Side-chain choices in a minibinder against RfaH

The target is the transcription antitermination protein RfaH from Pseudoalteromonas: MINQRQWFVVYTKANCEKKLAEQVNKLQSGCEAFLPAIEKTKQWSDRVKVVTTPLFKSYVFVYIDGNEFQQLKRFAGFVSYIKFNNAPAVISPKEIEKIKRCVLHGHIVDVLTKRLVKGAAVEIISGSLKGYQGTLVERRSQKLVAVEVEGLEQSMVLTLPIELLKPVTEG

The starting design is a minibinder of 75 residues: DEELLERFREALREGQNAFRELVNDVIEEGDFSEEDQDQFYEFVVQYNKWDMENPNGPTPEQIEELVEQIRELLQ

Computed backbone of the complex, before any changes:
Amino acid sequence: MINQRQWFVVYTKANCEKKLAEQVNKLQSGCEAFLPAIEKTKQWSDRVKVVTTPLFKSYVFVYIDGNEFQQLKRFAGFVSYIKFNNAPAVISPKEIEKIKRCVLHGHIVDVLTKRLVKGAAVEIISGSLKGYQGTLVERRSQKLVAVEVEGLEQSMVLTLPIELLKPVTEG
Amino acid sequence: DEELLERFREALREGQNAFRELVNDVIEEGDFSEEDQDQFYEFVVQYNKWDMENPNGPTPEQIEELVEQIRELLQ
Repeated sequence: MINQRQWFVVYTKANCEKKLAEQVNKLQSGCEAFLPAIEKTKQWSDRVKVVTTPLFKSYVFVYIDGNEFQQLKRFAGFVSYIKFNNAPAVISPKEIEKIKRCVLHGHIVDVLTKRLVKGAAVEIISGSLKGYQGTLVERRSQKLVAVEVEGLEQSMVLTLPIELLKPVTEG
Repeated sequence: DEELLERFREALREGQNAFRELVNDVIEEGDFSEEDQDQFYEFVVQYNKWDMENPNGPTPEQIEELVEQIRELLQ
């Protein structure tokens, strides 16, 4: 009997994201780990250094079935599966693709971890991210777009020209 | 110290994402043994259990219990 694989999210110990992802990728044919990362600037005494860091710190997305789900609990660095509505969060393939496209084509500056993001609803109307929706937010007098990852209660914060956005009418 | 404990109290009231984020920051910034780091992760697991068991998340009493355990760990 073949179990259907789904995308789950693992919370790892500090600095174990890459190691856990490598273990998942070696587990069986068809298993996959996805560890999105961005470049961030870090303050160095008299200069700024660019480093690559996980987009969602301590999170690894894993494409696994029910048997593998139990096996991962024994992996070094594993802490827990992220929960949503009292069950392990399941991330759709469309949401995984959205993260990939935002990493590749977006100018991600932050991740918001609050349960609720408030602001005007907007849609991206042109460019590589056309069709995605988000919330217009303001940080330090900058207008940014928070694009939610459905099922994760986190949002990627993008810098996009305001010309690429239009309001979304509730209805 | 008391400032850090208040940050934990606020994060615990906000939700599991805020709590995990603060735990990550504290472990990254501090010089904790592997055993002490593991204790922080056990607190995350305990918080998640309470969050699942209670309709409105952990109770104020549960939050204060965890704050006291964090205080003992930080000593």

The site centres on strands of the target bearing Tyr11, Tyr59 and Val79, with Lys13, Lys57, Ile82 and Lys83 in adjoining loops. The binder meets this aromatic, aliphatic and basic surface mainly with its second and third helices. Every structure and outcome here is a computed prediction, and none rests on a binding measurement. Each variant makes one mutation in the incumbent, the best design so far, and replaces it only by ranking better.

(1) Y41V changes a tyrosine in binder helix 3 that rests against the target's Tyr11, Lys13 and Val79 and hydrogen-bonds to the backbone of its Ala14. The variant ranks worse than the starting design. The binder docks differently, with the valine against target Tyr11 and Ser80. Valine is probably too short to span the surface that tyrosine covers, and it has no hydroxyl for the hydrogen bond.

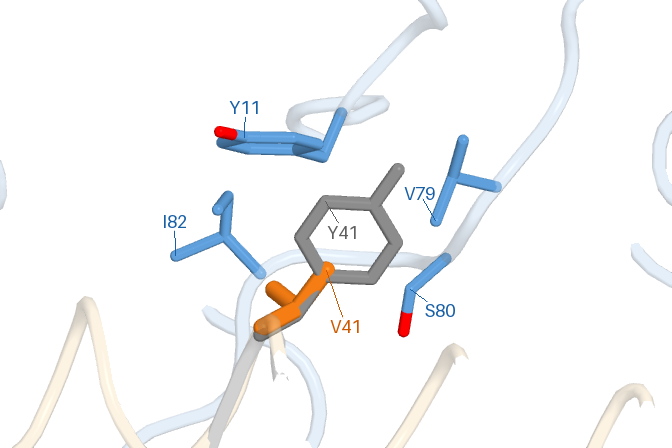
Y41V near target Tyr11, Val79, Ser80 and Ile82 (blue), with the old side chain gray, the new one orange, and the old binder laid onto the new pose. Throughout, dashed lines are the polar contacts of just the one model drawn; only those that persist from model to model count as bonds in the text.

(2) V45D puts a charge in place of a helix 3 valine that only grazes target Val79. Predicted affinity falls sharply. No reliable docking arrangement emerges, so there are no new contacts to interpret. One possible cause is the cost of stripping water from a carboxylate beside a nonpolar patch.

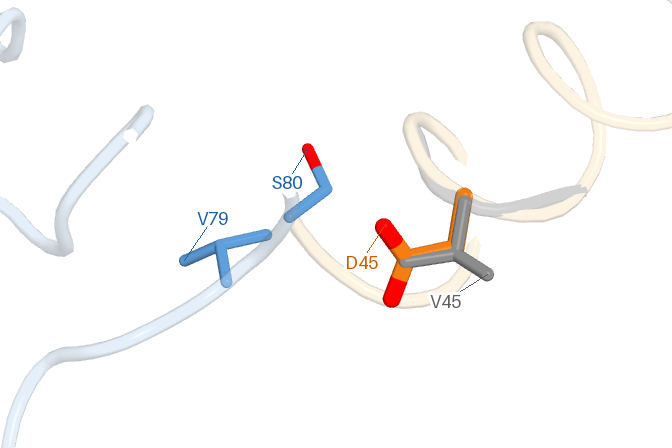
V45D beside target Val79 and Ser80, with the variant laid onto the earlier pose.

(3) N17L replaces a helix 2 asparagine in marginal contact with target Glu153. This variant ranks better and becomes the incumbent. The leucine lies against target Thr113 and Gln154, while binder Glu21 loses its hydrogen bond to that threonine. The added packing from a nonpolar side chain seems to outweigh the lost bond.

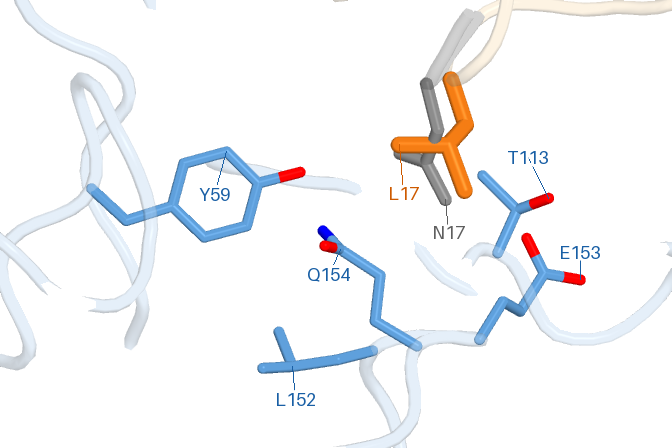
N17L among target Tyr59, Thr113, Leu152, Glu153 and Gln154.

(4) Y41L, made in the incumbent that now carries Leu17, removes the ring that covers target Tyr11, Lys13 and Val79, along with the hydrogen bond to target Ala14. The mutation is predicted to be severely damaging. The binder can no longer be placed with confidence, which suggests that hydrophobic bulk alone cannot stand in for a flat ring with a polar tip.

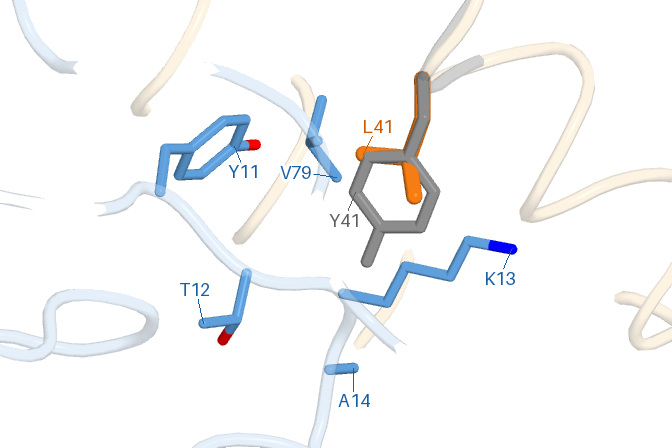
Y41L with target Tyr11, Thr12, Lys13, Ala14 and Val79, the variant superimposed on the earlier pose.

(5) Y41H exchanges the same tyrosine, with the same contacts, for a smaller aromatic residue that can also form hydrogen bonds. It ranks far worse than the incumbent, and its position on the target is again uncertain. Histidine is probably too short to reach the backbone of target Ala14 while covering the nonpolar surface. Like valine and leucine, it offers only part of what tyrosine supplies.

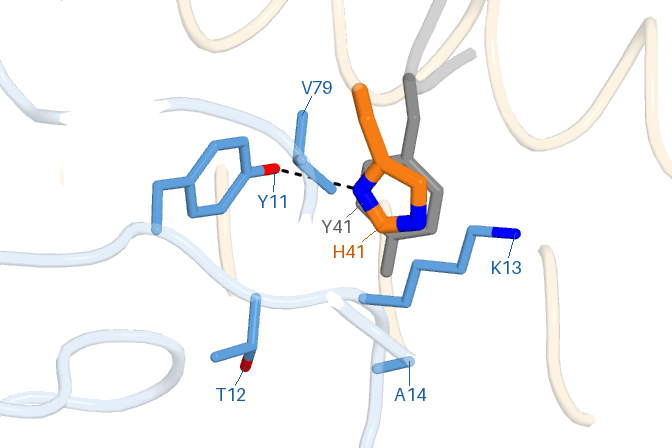
Y41H with target Tyr11, Thr12, Lys13, Ala14 and Val79.

(6) E14T alters a helix 1 glutamate that, in the incumbent, forms a salt bridge with target Arg115. The result is a large drop in predicted affinity. The threonine merely brushes target Leu116, and the binder shifts. Its Asn24 stops packing against target Tyr11 and gains a hydrogen bond to target Ser58, while its Met52 meets target Phe84. The charge pair may help hold the helices in register, a role that the new contacts apparently cannot fill.

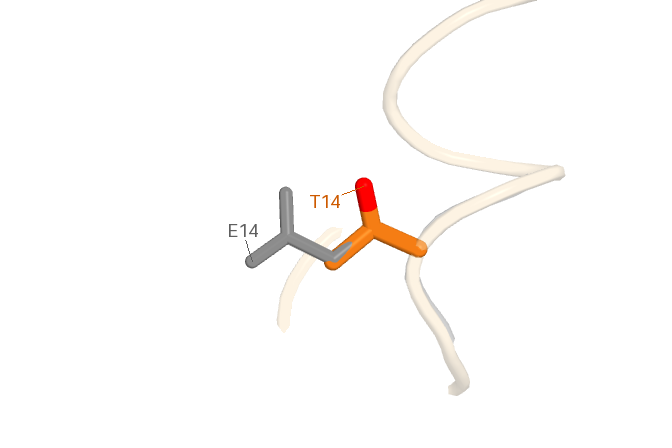
E14T, with the old binder laid onto the new pose and no target residue near enough to be drawn.

(7) D38Y substitutes a large aromatic residue for the helix 3 aspartate that pairs with target Lys13. The variant ranks far worse. The tyrosine still contacts that lysine, through packing and a hydrogen bond, but the binder adopts a different pose. A bulky, neutral side chain appears unable to preserve the geometry of the compact salt bridge.

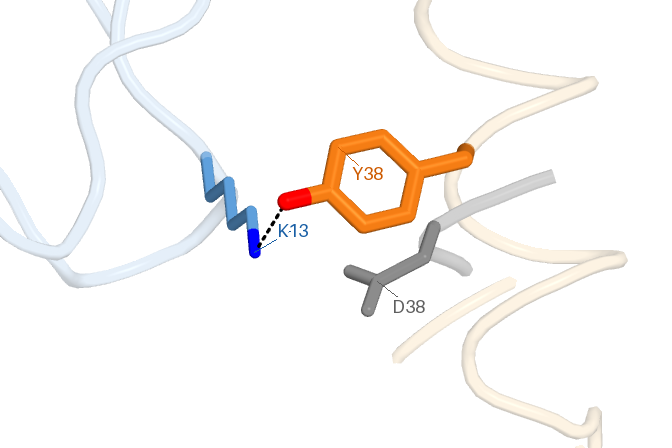
D38Y beside target Lys13.

(8) R20V shortens a helix 2 arginine that lies along target Tyr11 and Ile82 and hydrogen-bonds to target Tyr59. Predicted affinity falls steeply, and no well-defined complex is obtained. Valine cannot make the side-chain hydrogen bond, and it may be too small to compensate through packing.

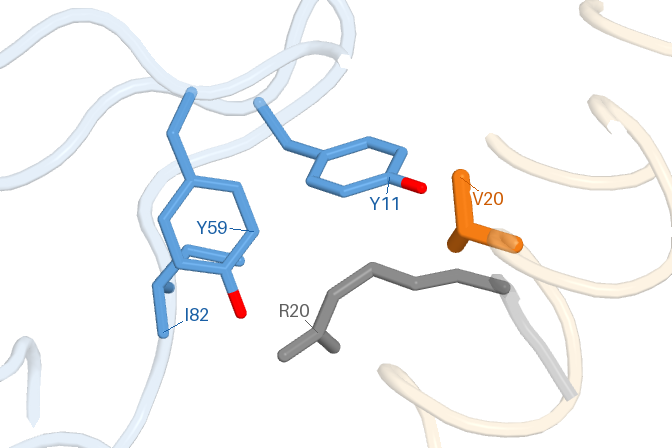
R20V with target Tyr11, Tyr59 and Ile82.

(9) N24E lengthens and charges a helix 2 residue that both hydrogen-bonds to target Tyr11 and packs against it. The change is predicted to be highly damaging. The binder's placement becomes uncertain, so the cause can only be inferred: a short, neutral amide probably fits beside the ring where a longer carboxylate, unable to donate a hydrogen bond, does not.

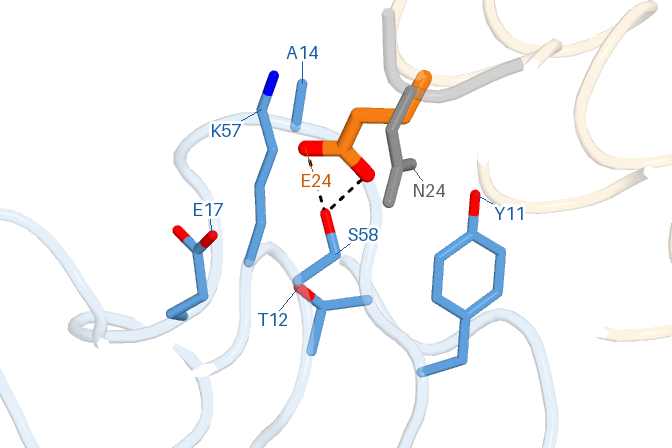
N24E among target Tyr11, Thr12, Ala14, Glu17, Lys57 and Ser58.

(10) E28Q neutralizes the helix 2 glutamate that forms a salt bridge with target Lys57. Against the incumbent it ranks far worse. The glutamine makes only glancing contact with target Ala14 and Asn15, and the bridge is gone. Because glutamate and glutamine are almost the same size, the lost charge is the likeliest explanation.

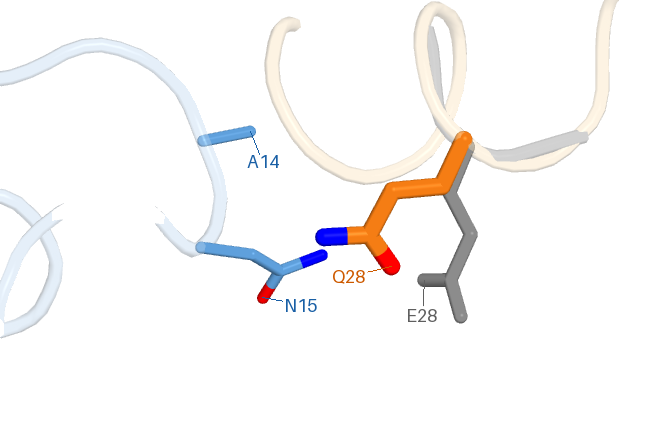
E28Q near target Ala14 and Asn15, with the old binder laid onto the new pose.

(11) Q16I places a branched, nonpolar side chain in helix 2, where glutamine lightly touches target Lys83. Predicted affinity falls. The binder shifts, leaving the isoleucine just in reach of target Thr113. Binder Leu17 gains packing with target Val111 and Leu112, and binder Arg20 bonds to the backbone of target Lys57 but leaves target Ile82. Also lost are the salt bridge from binder Glu14 to target Arg115 and the hydrogen bond from binder Asn24 to target Tyr11. The cost seems to come from this wider rearrangement.

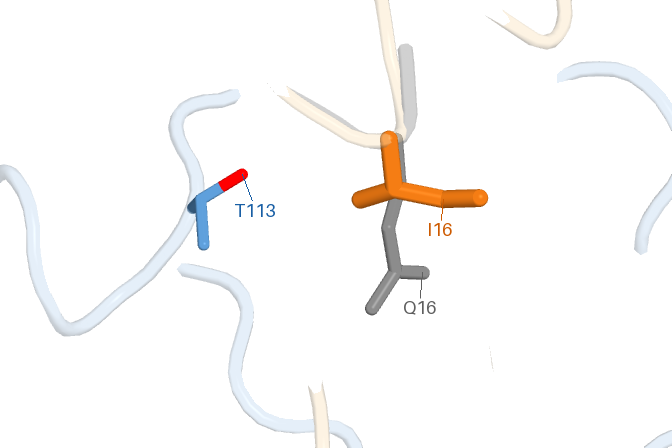
Q16I near target Thr113, with the old binder superimposed on the new pose.

(12) R20I again replaces the arginine that contacts target Tyr11, Tyr59 and Ile82. The mutation is predicted to be tolerated: the variant ranks about level with the incumbent, which is retained. Isoleucine keeps only the packing against target Tyr11, but binder Gln16 now settles against target Ile82 and Lys83 and hydrogen-bonds to the lysine's backbone. These gains may offset the losses. Isoleucine is slightly larger than valve-sized alternatives such as valine, but the contacts do not fully explain why the two mutations fare so differently.

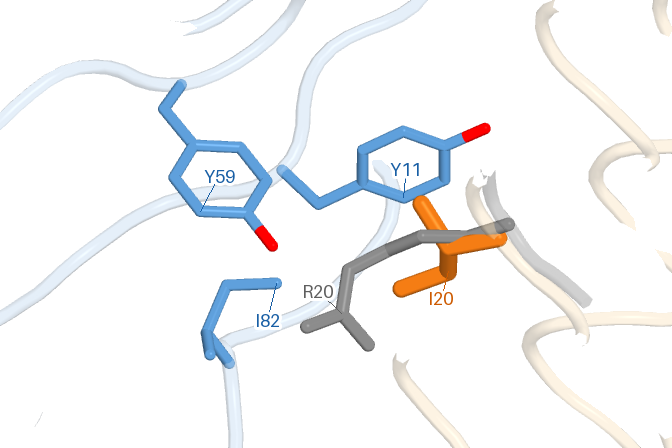
R20I with target Tyr11, Tyr59 and Ile82.

(13) D38E adds one methylene group to the aspartate paired with target Lys13, keeping its charge. The variant ranks far worse. The glutamate still forms the salt bridge, so the contacts do not account for the result. Taken with D38Y, it hints that this position needs the short reach of aspartate.

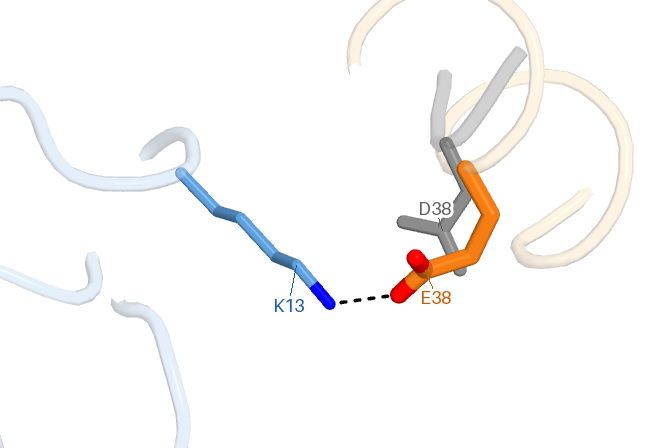
D38E beside target Lys13.

(14) R20N puts a small amide in place of the arginine that packs against target Tyr11 and Ile82 and bonds to target Tyr59. Predicted affinity rises, and this variant, carrying both Leu17 and Asn20, becomes the incumbent. The asparagine keeps the packing against target Tyr11 and the hydrogen bond to target Tyr59, and its own backbone now bonds to target Tyr11. Binder Gln16 gains a hydrogen bond to the backbone of target Lys83, while binder Leu17 trades target Gln154 for target Tyr59 and Ile82. Asparagine plausibly leaves its neighbours more room than arginine does, while retaining a polar contact that valine and isoleucine cannot make.

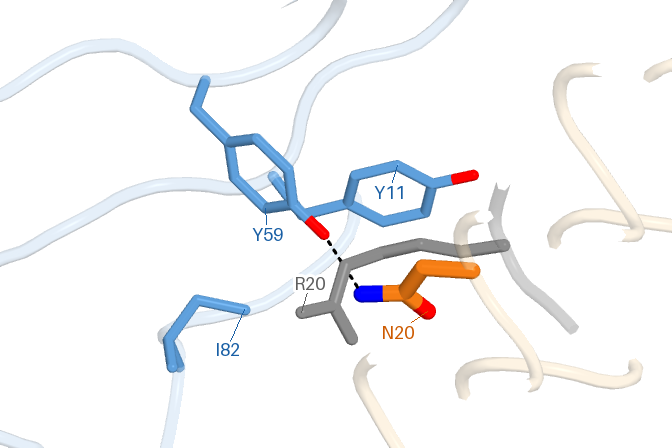
R20N with target Tyr11, Tyr59 and Ile82.

(15) Q16P replaces the glutamine that now nestles against target Ile82 and Lys83 and bonds to the backbone of the latter. The variant ranks worse, so Gln16 stays. Proline makes no consistent contact with the target, and a new hydrogen bond from binder Glu21 to target Gln154 apparently does not compensate. Like isoleucine at this position, proline lacks the reach and polar tip of glutamine, and it may also disturb the helix.

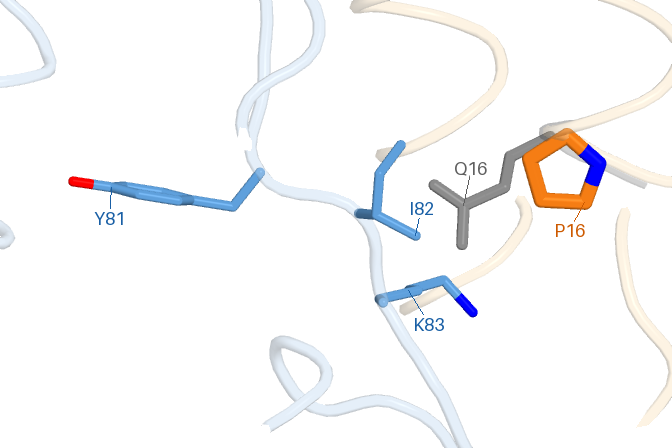
Q16P near target Tyr81, Ile82 and Lys83.

The best design overall carries N17L and R20N, ranks far better than the start, and has a confidently predicted interface. Its sequence is: DEELLERFREALREGQLAFNELVNDVIEEGDFSEEDQDQFYEFVVQYNKWDMENPNGPTPEQIEELVEQIRELLQ

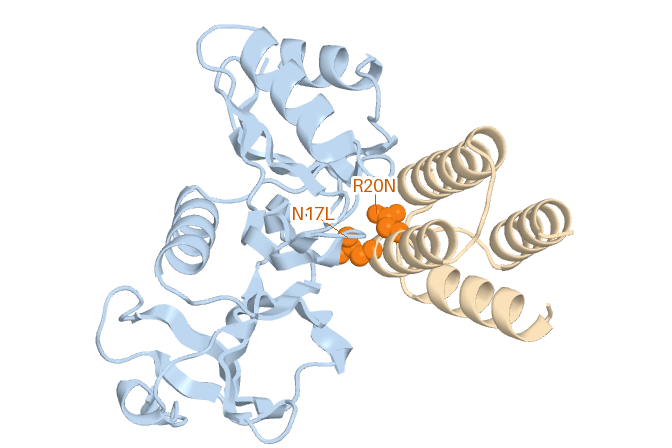
The whole final complex, with the target pale blue, the binder pale orange, and the side chains introduced by N17L and R20N as orange spheres.

The predictions favor a binder that gathers Asn20, Asn24, Tyr41 and Val44 around target Tyr11. Binder position 41 calls for tyrosine, which both packs broadly and reaches the backbone of target Ala14. Short amides suit positions 20 and 24, where they also bond to target Tyr59 and Ser58, respectively. Nearby, leucine at position 17 covers target Tyr59, Ile82, Leu152 and Glu153, and glutamine at position 16 engages the backbone of target Lys83.

Around this core, the predictions favor acidic binder residues facing the target's positive charges: Glu14 opposite Arg115, Glu28 opposite Lys57, and Asp38 opposite Lys13. They argue against neutralizing these acids, lengthening the one at position 38, or introducing new ones at positions 24 and 45. They likewise disfavor smaller substitutes for binder Tyr41, valine at position 20, and isoleucine or proline at position 16.